Mutating a nanobody against a biotin/lipoyl-binding carrier protein

A lysine flanked by two methionines marks the site on our target, a biotin/lipoyl-binding carrier protein from Micrococcaceae, possibly one domain of a larger chain. The binder is a 121-residue nanobody with three binding loops, CDR1 to CDR3, numbered sequentially rather than by an antibody convention.

Target: MAETIAADMGANVWKILVAPGDKVEEDDVFMILEAMKMEIPVTAEDSGTVLSIDVAEGDVVAPGQALIQFESE

Starting nanobody: QVQLVESGGGLVQAGGSLRLSCAASGYTDSINAMGWFRQAPGKEREGVAAMFFLSGRTLYADSVKGRFTISRDKGKNTVYLQMDSLKPEDTATYYCAARILDPGYNLHEQWGQGTQVTVSS

Structure prediction before any mutation:
């Protein structure tokens, strides 16, 4: 099942830890965002495969902005 | 504009508890996260706890996990920091901050003036 992983707050993209085609397990970290001087992990809720990455390190993202297209299962 | 007012600081003996409050007022619909930060003299400001309003997700610094709890009063745009099992090393000025998306799509942070927490041994 394809799904969009989106930001839950406004933040900077600090580190992207995955690439398209990567397989991940539940709780693996896709990327780390930064806001309010805090590191904010974006994690997988299910195992699956990264389809694409919609942002780059250094980008500013808004709440609800797409980060990653993900195929769960 | 958003204004943040902290309260609840004070002097407490080690092992004691305090509850900090941060009340947000003004254009509060634009707030998408709030958090607590602290700075001791001669140290850098560090994050303590945060709450993300879209998801309800919380984060804590490792040094406070299990001792501090962030919570929110939905009706008041007020966040709280319950601080239990306080240690002298928790002594600091505690600041509330909010992450704000203004009309015109500008993201910024608003900070409170801070409240002093002193933990005596």
């Amino acid at each position: 099942m394809a799904e969009t992983i989106a930001a839950d707050m406004g933040a900077n993209v600090w580190k992207i830890l995955v690439a398209p085609g990567d397989k991940v397990e539940e709780d693996d970290v896709f990327m780390i965002l930064e806001a309010m001087k805090m590191e904010i992990p974006v994690t997988a809720e299910d195992s699956g495969t990264v389809l694409s990455i919609d942002v780059a390190e250094g980008d500013v993202v808004a709440p609800g902005q797409a980060l990653i297209q993900f195929e769960s299962e | 504009q958003v204004q943040l007012v902290e309260s609840g600081g004070g002097l407490v003996q080690a092992g004691g508890s305090l509850r900090l409050s941060c009340a947000a007022s003004g254009y509060t619909d634009s707030i998408n996260a709030m958090g607590w930060f602290r700075q001791a003299p001669g140290k850098e400001r560090e994050g303590v706890a945060a709450m993300f309003f879209l998801s309800g997700r919380t984060l804590y610094a490792d040094s406070v996990k299990g001792r501090f709890t962030i919570s929110r009063d939905k009706g008041k745009n007020t966040v709280y920091l319950q601080m239990d099992s306080l240690k002298p090393e928790d002594t600091a000025t505690y600041y509330c901050a909010a992450r704000i998306l203004d009309p015109g799509y500008n993201l910024h942070e608003q900070w409170g003036q801070g409240t002093q927490v002193t933990v005596s041994s």

All structures and binding effects here are computed rather than measured, and may be mistaken. Each trial mutates the best design so far, called the parent.

Trial 1 makes F52→M in CDR2. The starting model is too uncertain to say what F52 touches. In silico, affinity improves, and the variant becomes the parent. M52 rests against target D8 and M9, perhaps because its flexible chain adapts to that surface.

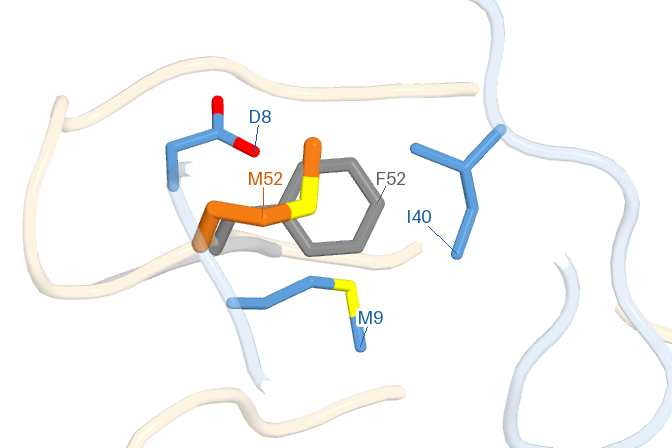
F52→M near target D8, M9 and I40, with the old side chain gray, the new one orange and target residues blue. Throughout, dashed lines are the polar contacts of just the one model drawn; some don't hold up in repeat predictions, and the text doesn't count them.

Trial 2 makes N32→S in CDR1, where asparagine hydrogen-bonds to the target's G10 backbone and touches its P63. The predicted effect on binding is detrimental, so N32 stays. Serine keeps the bond but trades target P63 for M9, possibly filling the space less well.

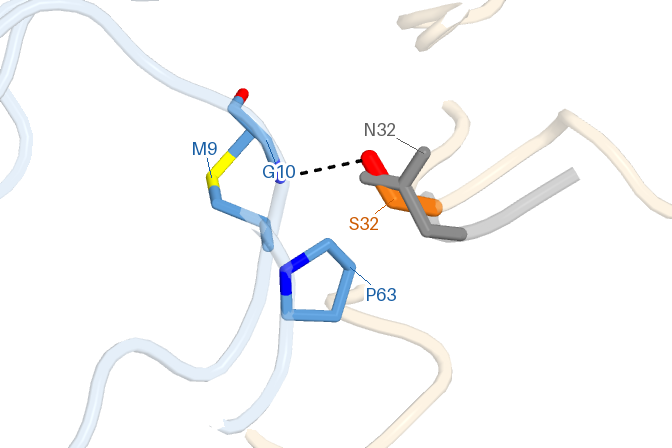
N32→S near target M9, G10 and P63.

Trial 3 combines M52→F and L54→E in CDR2 with R99→E in CDR3. M52 touches target D8 and M9, and L54 touches target D8 and P63. R99 lies against target M9, A35 and M36 and hydrogen-bonds to the G10 backbone. Predicted affinity increases, and all three mutations are kept.

The nanobody repositions. F52 now meets the target's nonpolar M9, A35, M36 and I40, E54 retains only target P63, and E99 contacts target A35 and M36, hydrogen-bonding to the latter's backbone. Binder A33 gains target M36, and framework F37 moves from target M38 to K37. The new arrangement probably fits better, but no single mutation can take the credit.

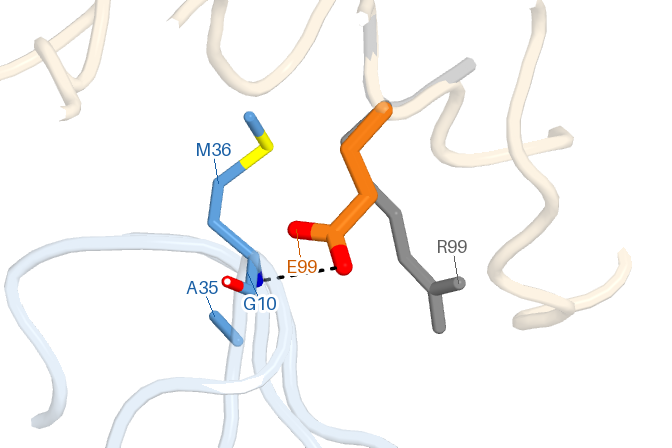
R99→E near target G10, A35 and M36, with the old binder laid onto the new pose.

Trial 4 makes Y105→T, L107→D and E109→S in CDR3. Y105 covers target V60 and A62, L107 touches target A11 and V60, and E109 forms a salt bridge with target K37. Computed affinity declines sharply, and the parent stands. No reliable binding arrangement emerges. Small polar side chains plausibly suit this nonpolar patch poorly, though the three effects cannot be separated.

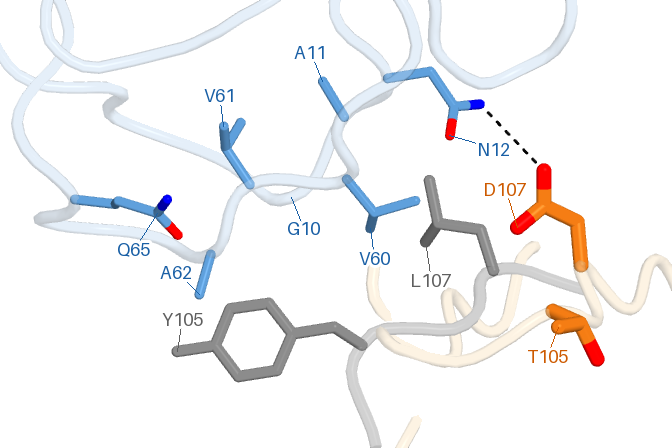
L107→D and Y105→T near target A11, V60, V61 and A62.

Trial 5 makes E99→I, replacing the glutamate that touches target A35 and bonds to the M36 backbone. The modelled effect is strongly detrimental, so E99 stays. The variant cannot be placed with confidence. Isoleucine's side chain cannot hydrogen-bond, which suggests that this bond helps anchor the loop.

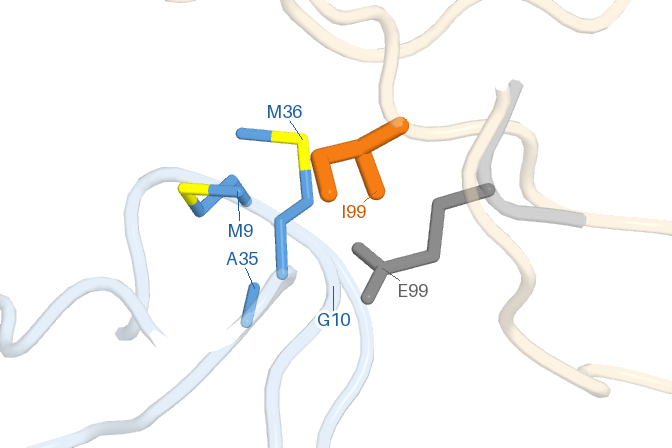
E99→I near target M9, G10, A35 and M36.

Trial 6 makes G35→R in CDR1, where glycine only grazes target M36. Predicted affinity decreases greatly, and G35 is retained. Arginine bonds to the target's M36 backbone and touches M36 and M38, but binder F37 and A50 lose M36, and F37 also loses target K37. The bulky side chain seems to displace its neighbours.

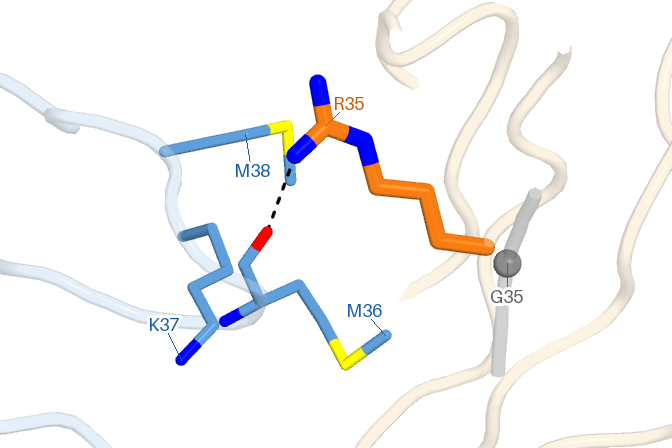
G35→R near target M36, K37 and M38.

Trial 7 combines F52→M, L59→E and Y105→I. F52 lies among target M9, A35, M36 and I40, L59 in CDR2 touches target M38 and I40, and Y105 covers target V60 and A62. In silico, affinity falls far below the parent's, and the set is dropped. M52 keeps the same partners, E59 loses target I40, and I105 trades target A62 for V61. Binder S55 and R57 also lose contact with target D8 and M9, respectively. A charge on nonpolar surface is one plausible cause among several.

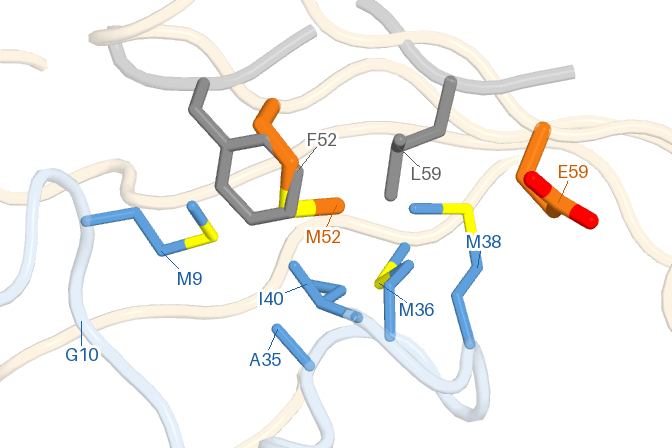
F52→M and L59→E near target M9, A35, M36, M38 and I40.

Trial 8 pairs E99→M with E109→I. These glutamates supply the bond to the target's M36 backbone and the salt bridge to its K37. The predicted effect is very unfavorable, and neither is kept. Both replacements still touch the same target residues, without the polar interactions. The result echoes trial 5, though it does not isolate position 99.

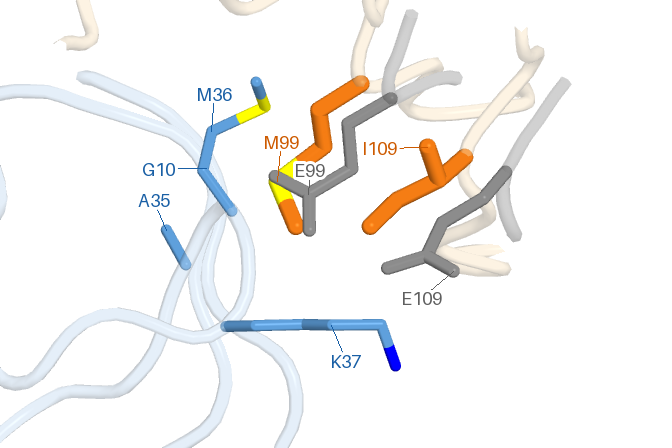
E99→M and E109→I near target A35, M36 and K37.

Trial 9 makes L101→N in CDR3, where leucine rests against target A62. Computed affinity decreases steeply, so L101 stays. Asparagine makes no lasting target contact. It is close to leucine in size, but its amide probably favors water over alanine's methyl group.

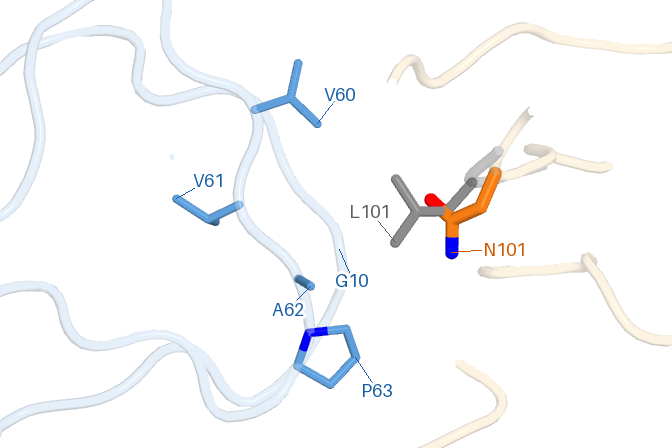
L101→N near target V60, V61, A62 and P63.

Trial 10 makes L101→I at that same contact with target A62. Modelled affinity declines, less severely, and the parent is unchanged. Isoleucine still touches A62, so the contacts do not explain the loss. Its branch nearer the backbone may fit less comfortably.

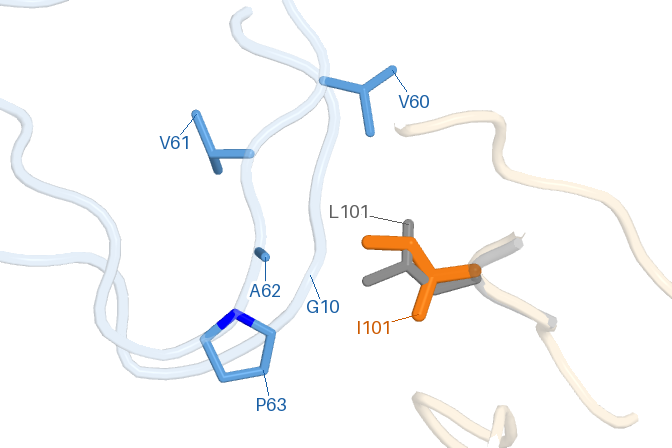
L101→I near target V60, V61, A62 and P63.

Trial 11 pairs N32→H with Y105→N. N32 touches target G10 and bonds to its backbone, while Y105 covers target V60 and A62. The predicted effect is strongly detrimental, and both are discarded. H32 touches G10 without the bond, and N105 swaps nonpolar contact for a bond to the target's V60 backbone. That new bond apparently cannot offset the combined losses.

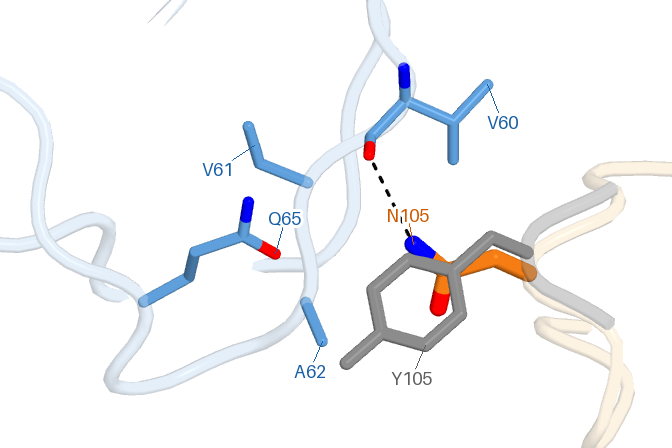
Y105→N near target V60, V61, A62 and Q65.

Trial 12 makes E99→D, shortening the side chain that meets target A35 and M36. Predicted affinity decreases, so glutamate stays. Aspartate touches only M36 and loses the backbone bond. Since the charge is unchanged, reach appears to matter.

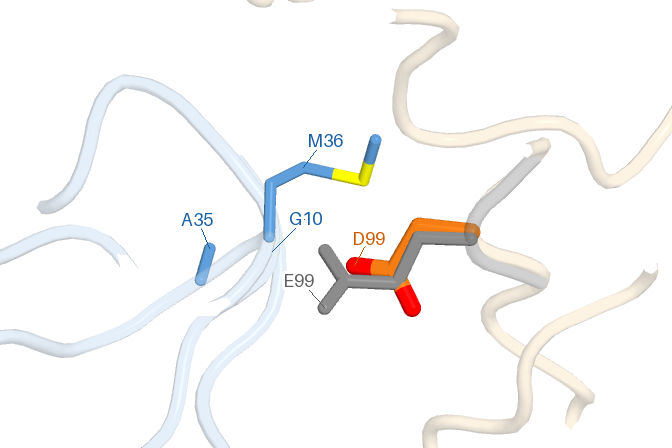
E99→D near target G10, A35 and M36.

Trial 13 pairs E54→Y with H108→Y. E54 touches target P63, while H108 in CDR3 has no persistent target contact. In silico, affinity improves, and both mutations enter the parent. Y54 spans target D8 and P63, while Y108 also lacks a lasting contact. Rings often sit well against proline, and removing a negative charge near aspartate may help, but an indirect contribution from Y108 remains possible.

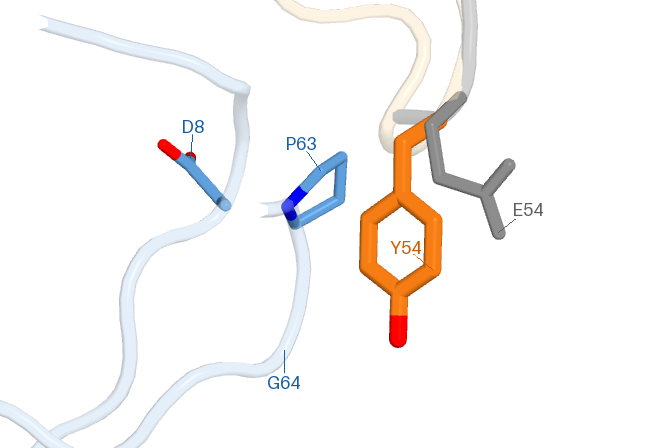
E54→Y near target D8, P63 and G64.

Trial 14 makes E109→L, replacing the salt-bridge partner of target K37. The computed effect is favorable, and L109 is carried forward. Leucine lies against K37, probably along the hydrocarbon part of its side chain. Exposed salt bridges often contribute little because water competes for both charges. In hindsight, E99→M looks the likelier liability in trial 8, although isoleucine at 109 need not behave like leucine.

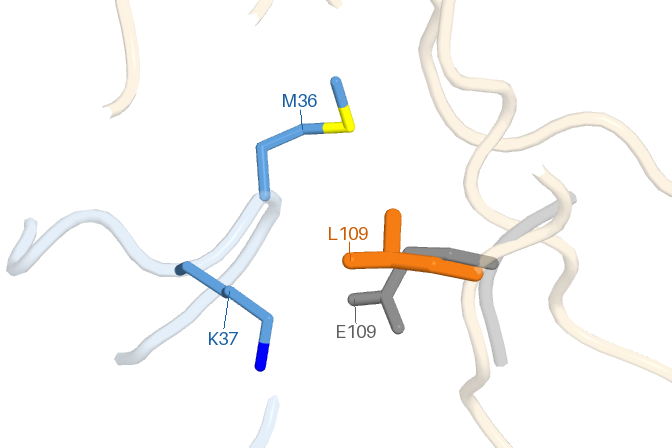
E109→L near target M36 and K37.

Trial 15 pairs Y54→F with L101→I. Y54 touches target D8 and P63, and L101 touches target A62. Predicted affinity decreases, and the parent stands. Those contacts survive, F54 adds target G64, and binder L107 picks up target V60, so the contacts offer no explanation. L101→I was unfavorable alone and could account for the decline.

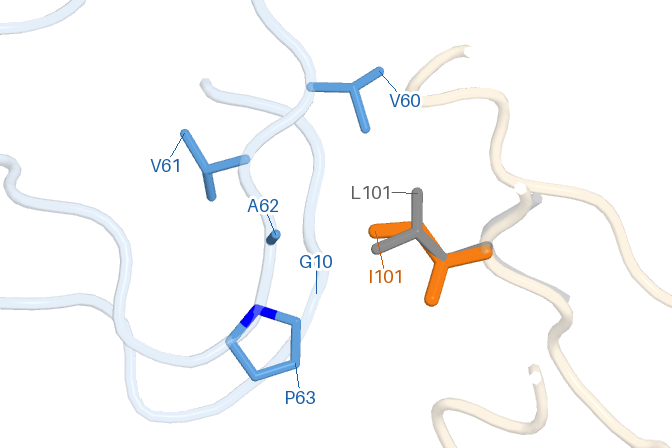
L101→I near target V60, V61, A62 and P63.

Trial 16 makes G35→L, at the glycine that brushes target M36. Modelled affinity declines sharply, so G35 stays. Leucine reaches target M9 and the nanobody shifts. Binder N32 moves its backbone bond from target G10 to D8, binder A33 loses target M36, and binder E44 forms a salt bridge with target K37. With both arginine and leucine faring badly, lack of room is the likely reason.

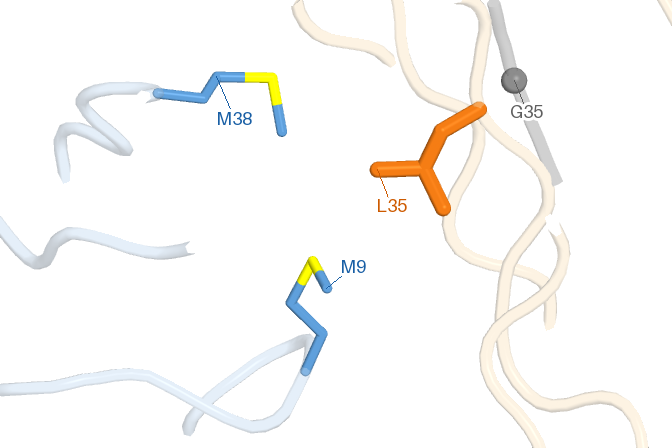
G35→L near target M9 and M38, with the old binder laid onto the new pose.

Trial 17 makes Y54→H, changing the ring that touches target D8 and P63. The predicted effect is about neutral, and the parent is retained. Histidine keeps only P63, suggesting that a ring against the proline is enough.

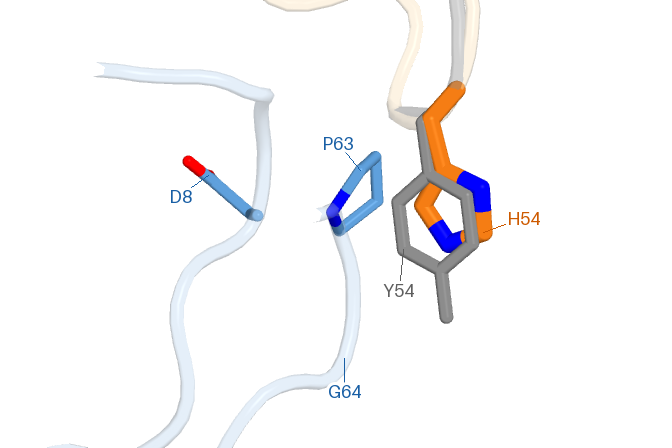
Y54→H near target D8, P63 and G64.

The best design overall comes from trial 14 and differs from the start by L54→Y, R99→E, H108→Y and E109→L. It is predicted to bind far better, with a confidently modelled interface.

Final nanobody: QVQLVESGGGLVQAGGSLRLSCAASGYTDSINAMGWFRQAPGKEREGVAAMFFYSGRTLYADSVKGRFTISRDKGKNTVYLQMDSLKPEDTATYYCAAEILDPGYNLYLQWGQGTQVTVSS

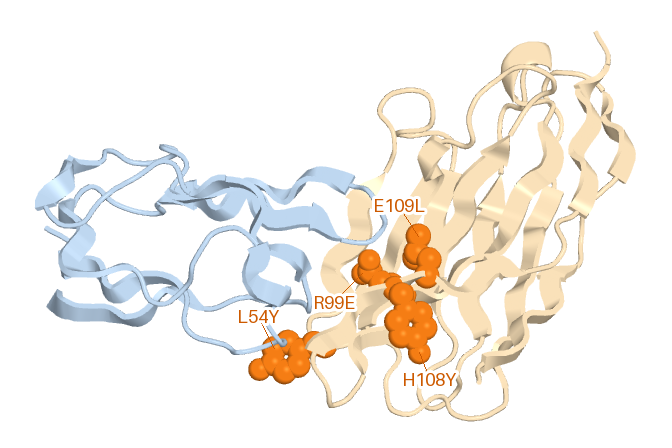
The whole final complex, with the target pale blue, the binder pale orange and side chains that differ from the start as orange spheres.

For this target, the predictions favor nonpolar cover with well-placed backbone hydrogen bonds. Binder A33, F37, A50, F52 and L59 surround the target's methionine-rich surface, while L101, Y105 and L107 cover its A62, V60, V61 and A11. Glutamate at binder position 99 reaches the target's M36 backbone, and asparagine at 32 reaches its G10 backbone. Binder S55 hydrogen-bonds to target D8 and R57 forms a salt bridge with it, though neither is tested by mutation.

The predictions also favor tyrosine or histidine at binder position 54 beside target P63, and leucine over glutamate at 109 beside target K37. They argue against bulk at binder position 35, a shorter or nonpolar side chain at 99, and asparagine or isoleucine at 101. Polar replacements at 59, 105 and 107 also look unpromising, though that evidence comes only from combined mutations.